# Side-chain replacements in a nanobody against a RimI-like acetylase

The target was a ribosomal protein S18 acetylase RimI-like enzyme from Actinomycetes: MDAHPEIRTARPDDFARIAAVIDDWWGRPMQSAVPRLFLDHFHPTSLAADIADTGNRGDGGGGGDGGDGGDGGGGGGGGDGRDGLAGFLIGFPSPAQPDAAYIHFVGISPDHRRTGLGARFYERFFAIAREAGRSRVRAITSPVNTRSAAFHRAMGFTESGPIADYDGPGADRLLFERTL

The starting binder was a nanobody (VHH): QVQLVESGGGLVQPGGSLRLSCAASGFSVDDDDIDLLGWFRQAPGQGLEAVAAIVVASGRTYYADSVKGRFTISRDNSKNTLYLQMNSLRAEDTAVYYCAALTLVALDSPDSLVYWGQGTLVTVSS

This is the structural model for those sequences.
């Protein structure tokens, strides 16, 4: 097993880091998809991963672990100018659907190696959902995102839809559900 | 460059077994740059169905309900090969089987990566 970015619980101040990258990672305006309230209220069940300092292994200096203070703490990483995130997942136990937890958003840095972080985020969130007593995980995506849909099917989600106009006129959605 | 080449398909009677192989080149089957290695299938006139997958980093496996208990996905790092052992085959397992390597970039983004093999035909008939 190779060394990879460490997944941690999200923090409210992760909002600024997500906002700084989300349009670039999606290649279009997406900041409205993750308003600050998601971090303020759902960070305890959401996840982030910091960029690992791969250049300092075996160096006894300040480059041994962790990030370099993006969350108020000072890991000694000798970064290269990255914004500090390798990825994030925003999710929560649904207040309206007592058997479900919901993944609202997940993004993985395209500029870093895709280190299996997507599947690791999902497995960590399944554990969070189980600990919260939830028996299902749900998510949605646009029907045009066939590669994301293939990923979800391979992770054991059942797909349904597309549901016409789910998020308003022309905003059709595929629905995904996995039993835990 | 990433390539996946399937083999091992053929004609088999119901109740029989086959083992599919997927030789990978351009990456290692234990390469953590890949989220999932998996098998998909497409029956005539149908869309692609996800059959089985391995999470590369953890080794955890997932299966479609229709094959659970009958099919086993595995990999051999020394041969850089993904396998699908198919037991207790049924007529409805008839399909072209595709090997895939998948990397998620974002939940709602077209930029996720999927690399496909060319497919191998499995026919289950009496």
């Amino acid at each position: 097993m190779d060394a990879h970015p460490e997944i941690r619980t999200a923090r409210p101040d992760d909002f600024a880091r997500i906002a700084a990258v989300i349009d670039d990672w999606w290649g279009r305006p997406m900041q409205s998809a993750v308003p600050r309230l998601f971090l303020d209220h759902f960070h305890p069940t959401s996840l982030a991963a910091d960029i690992a300092d791969t250049g300092n292994r075996g160096d006894g200096g300040g480059g041994g672990d962790g990030g370099d203070g993006g969350d108020g703490g000072g890991g000694g990483g000798g970064g290269d100018g990255r914004d500090g995130l390798a990825g994030f997942l925003i999710g929560f136990p649904s207040p309206a659907q007592p058997d479900a937890a919901y993944i609202h958003f997940v993004g993985i840095s395209p500029d870093h190696r895709r280190t299996g972080l997507g599947a690791r985020f999902y497995e960590r969130f399944f554990a969070i959902a189980r600990e919260a007593g939830r028996s299902r995980v749900r998510a949605i995506t646009s029907p045009v995102n066939t590669r994301s849909a293939a990923f979800h099917r391979a992770m054991g989600f059942t797909e349904s839809g597309p549901i016409a106009d789910y998020d308003g006129p022309g905003a059709d959605r595929l629905l995904f559900e996995r039993t835990l | 460059q990433v390539q996946l080449v399937e083999s091992g398909g053929g004609l088999v009677q119901p109740g029989g077994s086959l083992r599919l192989s997927c030789a990978a080149s351009g990456f290692s089957v234990d390469d953590d740059d890949i989220d999932l290695l998996g098998w998909f299938r497409q029956a005539p006139g149908q869309g692609l169905e996800a059959v089985a997958a391995i999470v590369v980093a953890s080794g955890r496996t997932y299966y479609a309900d229709s094959v659970k208990g009958r099919f086993t996905i595995s990999r051999d790092n020394s041969k850089n090969t993904l396998y699908l052992q198919m037991n207790s085959l049924r007529a409805e397992d008839t399909a072209v089987y595709y090997c895939a390597a998948l990397t998620l970039v974002a939940l709602d983004s077209p930029d996720s990566l999927v690399y496909w093999g060319q497919g191998t035909l499995v026919t289950v008939s009496s």

Residues are numbered sequentially along each chain, without an antibody numbering scheme. All structures and changes in binding were computed, and none was measured.

## The site

The site included two target helices, one carrying G118, A119 and E123, the other R147, S148 and F151. Neighbouring target strands supplied V106, I108 and T141.

The nanobody's CDR1 loop met the start of the first helix, and CDR2 gathered around target E123. CDR3 reached the strands and the second helix, which also touched the nanobody's framework. Each variant was compared with the baseline, the best design up to that point.

## V105G

Replacing valine with glycine in CDR3 weakened predicted binding. Binder V105 had formed a backbone-to-backbone hydrogen bond with target I108, whereas the variant could not be placed reliably. Glycine can make the same bond, so the cost may have come from a more flexible loop.

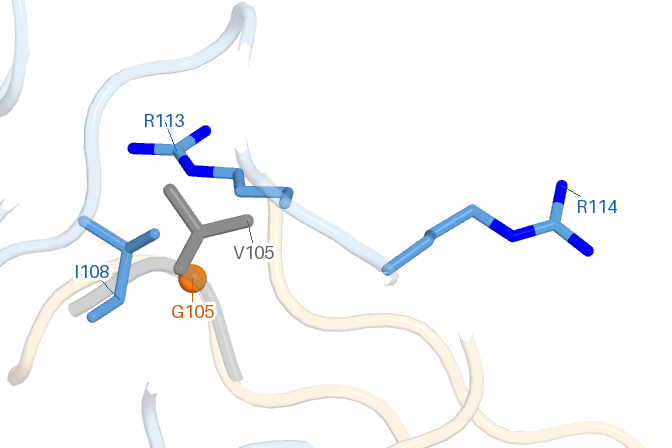
V105G is shown beside target I108, R113 and R114, with the old side chain gray, the new one orange and target residues blue. Dashes in these pictures mark polar contacts in a single prediction; only those that persist from model to model count as bonds in the text.

## S112N

This CDR3 replacement gave stronger predicted binding. Like serine, asparagine lay against target R147 and hydrogen-bonded to it through the binder backbone. It also bonded to target S148, plausibly because the amide reaches farther than a hydroxyl. Nearby, binder D108 gained contacts with target T141 and S142, while binder L107 lost a bond to T141. S112N entered the baseline.

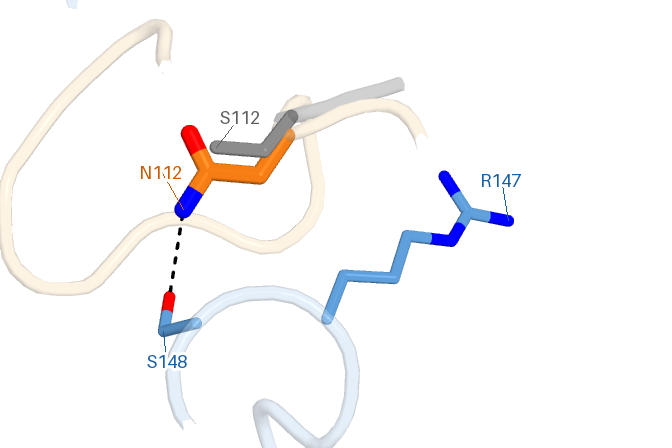
S112N is shown with target R147 and S148.

## L104F

Predicted binding was much weaker with phenylalanine at this CDR3 position. The leucine had nestled among target G118, Y122 and F151, between the two helices. A rigid ring may have been too bulky there, although the variant gave no dependable structure to check.

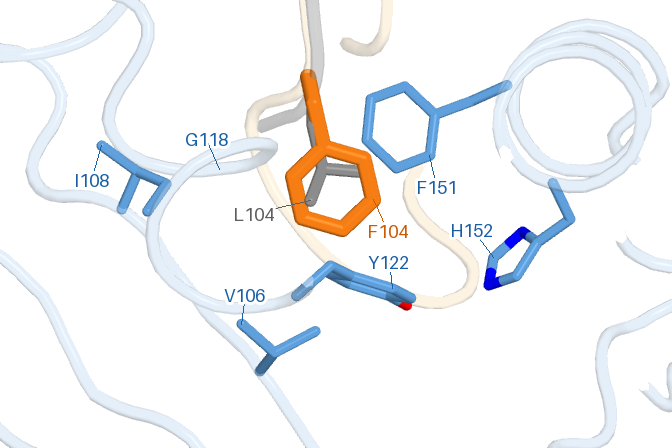
L104F is shown among target G118, Y122, F151 and H152.

## L107Q

Glutamine at CDR3 position 107 made predicted binding weaker. Leucine had rested against target V106 and H152, while its backbone bonded to target V106 and S148. The variant's placement was uncertain, but a polar amide probably suited these largely nonpolar surroundings poorly.

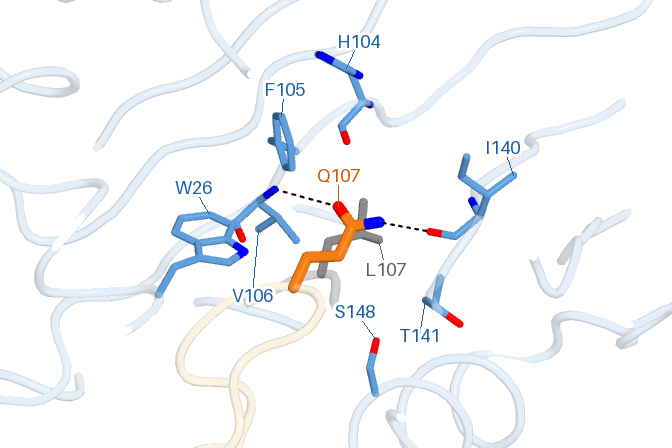
L107Q is shown near target F105, V106, I140 and T141.

## L107Y

Tyrosine at the same position also weakened predicted binding. No trustworthy arrangement emerged to show what became of leucine's contacts with target V106 and H152. Either the ring's size or its hydroxyl could have been the obstacle, and leucine stayed.

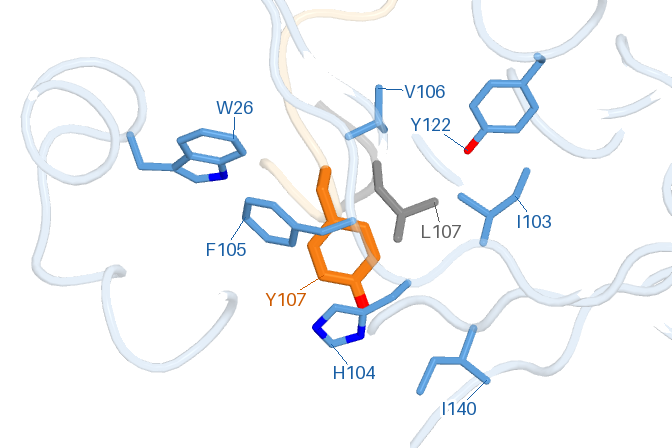
L107Y is shown near target I103, F105, V106 and Y122.

## D32E and A106G

Together, D32E in CDR1 and A106G in CDR3 strengthened predicted binding. Binder D32 had no persistent contact in the baseline. The longer glutamate touched and hydrogen-bonded to target H4, and its backbone paired with that of target G116, restoring contacts that aspartate had made in the starting design.

Binder A106 had leaned on target W26, which glycine, lacking the methyl group, only grazed. Elsewhere, binder N112 lost its bond to target S148. Both replacements were carried forward, and neither could be credited alone.

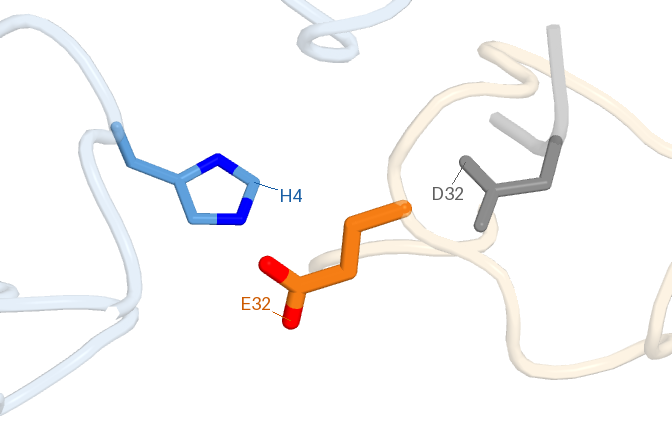
D32E is shown beside target H4, with the old binder laid onto the new pose.

## L107Q on the updated baseline

In this background, glutamine made predicted binding much weaker. It kept the backbone pairing with target V106, touched target F105 and bonded to the backbone of target I140. However, leucine's packing against target V106 and T141 disappeared, and binder D35 lost its bond to target A119. Burying an amide strips away its water, and the new bonds apparently did not repay that cost.

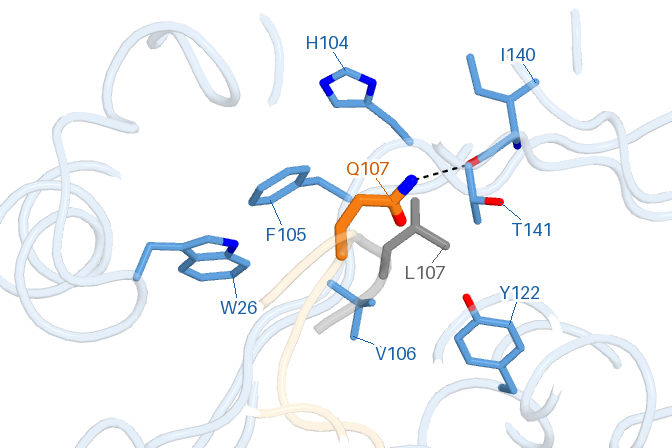
L107Q is shown with target W26, F105, V106, I140 and T141.

## L107M and P110G

This pair of CDR3 replacements led to weaker predicted binding. Methionine lay against target F105 and V106 but lacked leucine's contact with target T141 and backbone bond to target S148. Binder position 110 only skimmed the target with either residue, while binder D108 lost hydrogen bonds to target S142 and N145. An unbranched side chain, the loss of proline's rigidity, or both may have unsettled the loop.

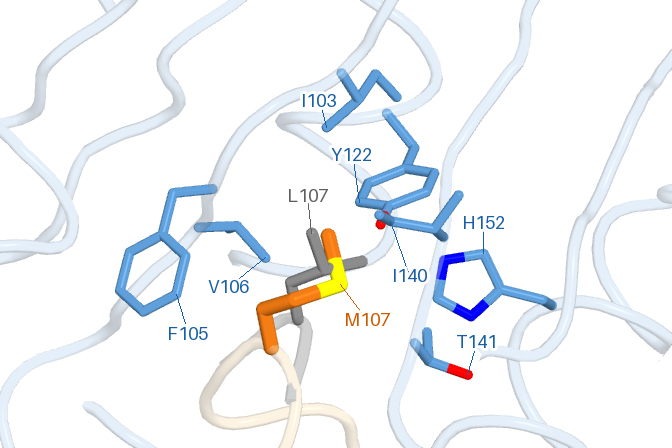
L107M is shown among target F105, V106, T141 and H152.

## D111S and N112S

Predicted binding became far weaker with two serines in CDR3. Binder D111 had formed a salt bridge with target R113, and binder N112 had lain against target R147. The variant had no reliable modelled position. Serine cannot supply aspartate's charge, and N112S reversed an earlier gain, so both replacements may have contributed.

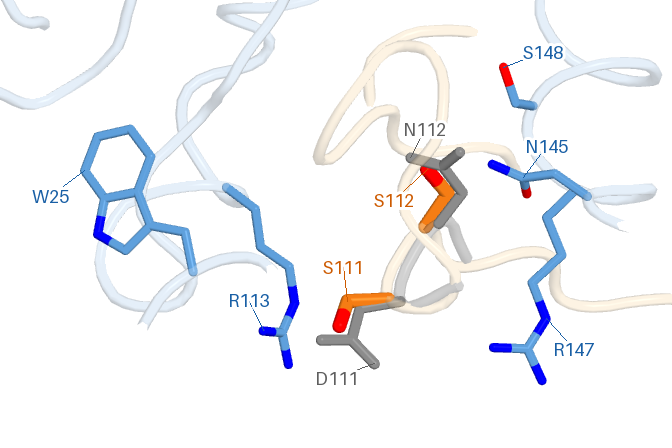
D111S and N112S are shown with target R113, N145, R147 and S148.

## E32R and D35Y

These CDR1 replacements weakened predicted binding sharply. Binder E32 had bonded to target H4, and binder D35 to the backbone of target G118 and A119. Aspartate suits the start of a helix, where exposed backbone NH groups welcome a small, negative acceptor. Tyrosine probably could not provide that cap, and arginine reversed the charge at position 32. The variant's pose was unresolved, and the two effects could not be separated.

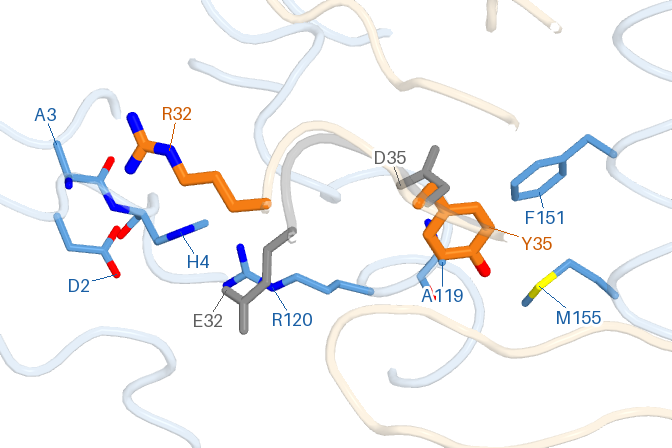
E32R and D35Y are shown near target H4, A119 and F151, with the variant laid onto the earlier design's pose.

## V55K and S58K

Two lysines in CDR2 left predicted binding much weaker. Binder V55 had packed against target E123, and binder S58 had hydrogen-bonded to it. K55 merely brushed the surface, and K58 found no lasting partner. Although the glutamate offered an opposite charge, the long side chains seemingly fitted poorly, and nearby target R120 may have repelled them.

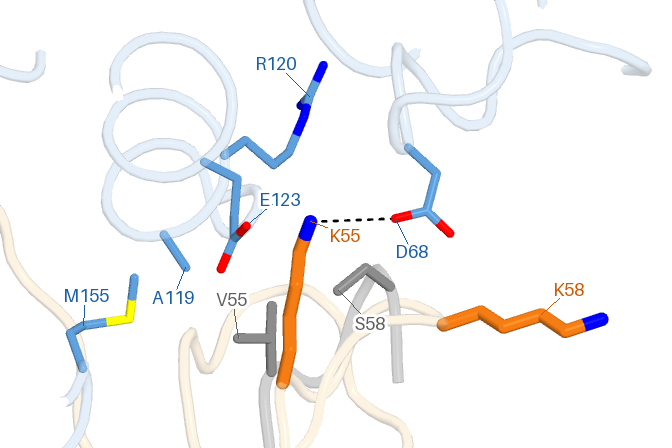
V55K and S58K are shown with target A119, R120 and E123.

## L113I

Isoleucine at this CDR3 position produced stronger predicted binding. Direct contacts did not explain it, since leucine had only grazed target R147 and isoleucine only grazed target R114. Elsewhere, binder L107 exchanged target T141 for H152, and binder S109 and N112 regained hydrogen bonds to target S148. Branching closer to the backbone may have adjusted the loop's shape. L113I joined the baseline.

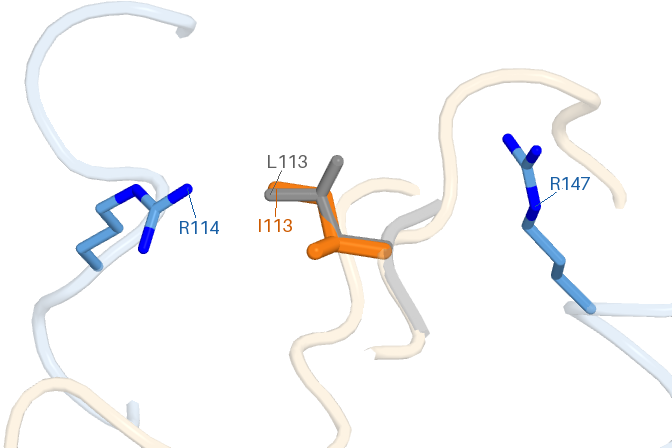
L113I is shown with target R114 and R147.

## L104F on the updated baseline

With I113 present, L104F again weakened predicted binding, though less severely. The ring kept leucine's contacts with target G118, Y122 and F151 and added target V106 and H152. Meanwhile, binder D35 lost its packing against target G118 and F151, and binder L107 lost touch with target H152. The larger residue appeared to gain contacts by crowding its neighbours.

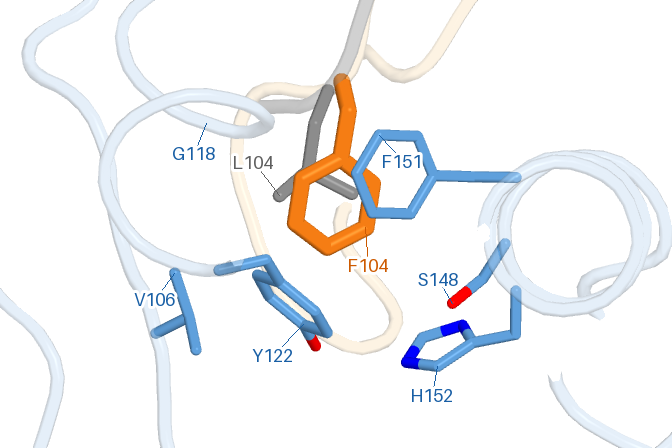
L104F is shown with target V106, G118, Y122, F151 and H152.

## L102I

Predicted binding was essentially unchanged by this CDR3 replacement. Both isomers lay against target A150 and F151, suggesting that this nonpolar patch accepted either shape. Contacts elsewhere were both gained and lost, and the baseline kept leucine.

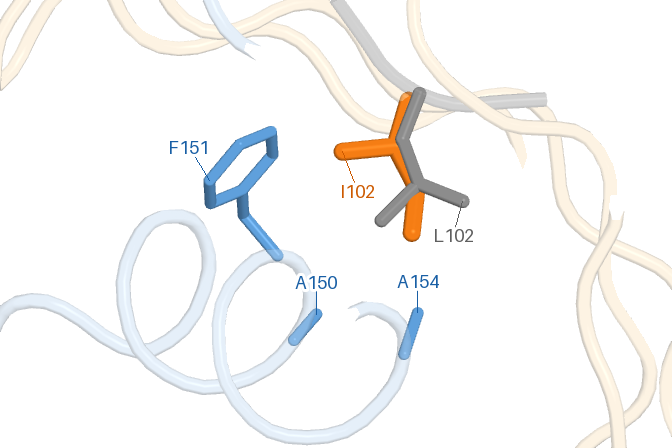
L102I is shown beside target A150, F151 and A154.

## V55R

Arginine at CDR2 position 55 made predicted binding far weaker. Valine had sat against target A119 and E123. Arginine formed a salt bridge with that glutamate but brought its positive charge close to target R120. Binder S58 lost its hydrogen bond to target E123, and binder R60 lost its salt bridge to it. The new ion pair thus seemed to displace an existing network while adding repulsion.

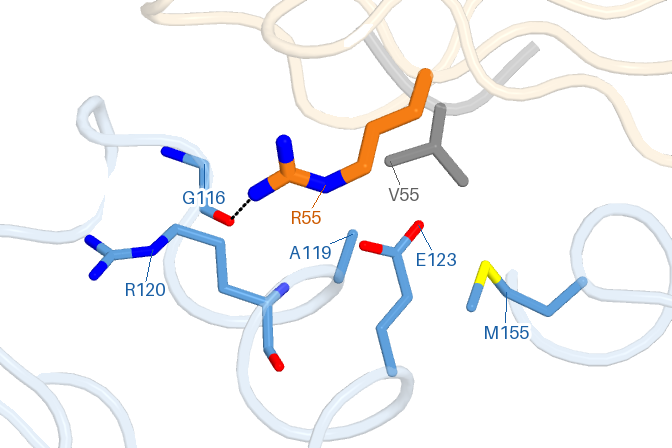
V55R is shown with target A119, R120 and E123.

## S58N and L107I

Combining S58N in CDR2 with L107I in CDR3 left predicted binding about level. Asparagine preserved serine's hydrogen bond to target E123. Isoleucine kept leucine's backbone bonds and its packing against target F105 and V106, while exchanging target H152 for I103. Conserving each position's chemistry appeared to be tolerated, although opposing effects could have cancelled. Neither replacement was kept.

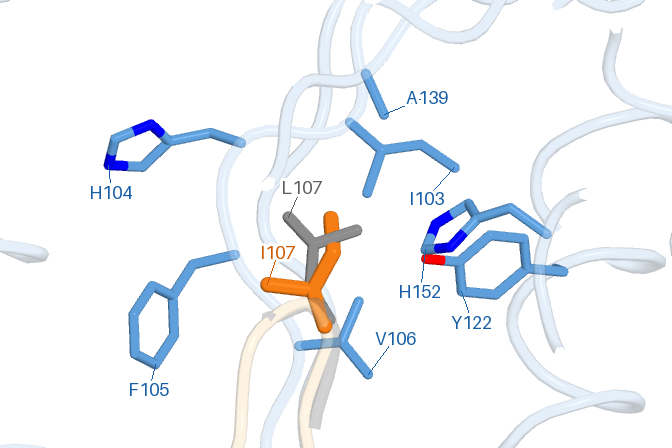
L107I is shown among target I103, F105, V106 and H152.

## The resulting design

The best design carried D32E, A106G, S112N and L113I. Its predicted binding was much stronger than that of the starting nanobody, and its interface was modelled with confidence.

Its sequence was: QVQLVESGGGLVQPGGSLRLSCAASGFSVDDEDIDLLGWFRQAPGQGLEAVAAIVVASGRTYYADSVKGRFTISRDNSKNTLYLQMNSLRAEDTAVYYCAALTLVGLDSPDNIVYWGQGTLVTVSS

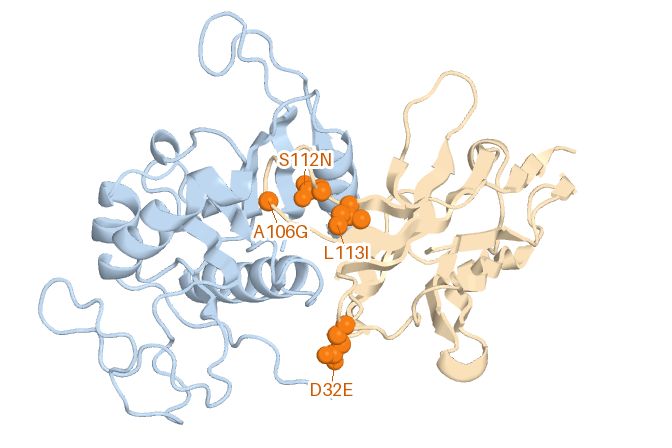
The whole final complex is shown with the target pale blue, the binder pale orange and side chains that differ from the start as orange spheres.

## What this target wants from a binder

In CDR3, the predictions favored branched aliphatic side chains: leucine at 104 between the target helices, leucine or perhaps isoleucine at 107 beside target V106, and either at 102. Valine was preferred to glycine at binder position 105, where the backbone paired with target I108. Farther along the loop, they favored asparagine at 112, beside target R147 and S148, and isoleucine at 113, probably for loop shape.

Around this core, the favored binder had acidic residues at 32, 35 and 111 and glycine at 106, although that evidence came only from paired replacements. In CDR2 it kept a compact valine at 55, with S58, R60 and Y62 supplying polar partners for target E123.

The predictions disfavored aromatic rings at binder positions 104 and 107, glutamine at 107, and long positive side chains at 55. An added contact tended not to pay when it came at the expense of those already in place.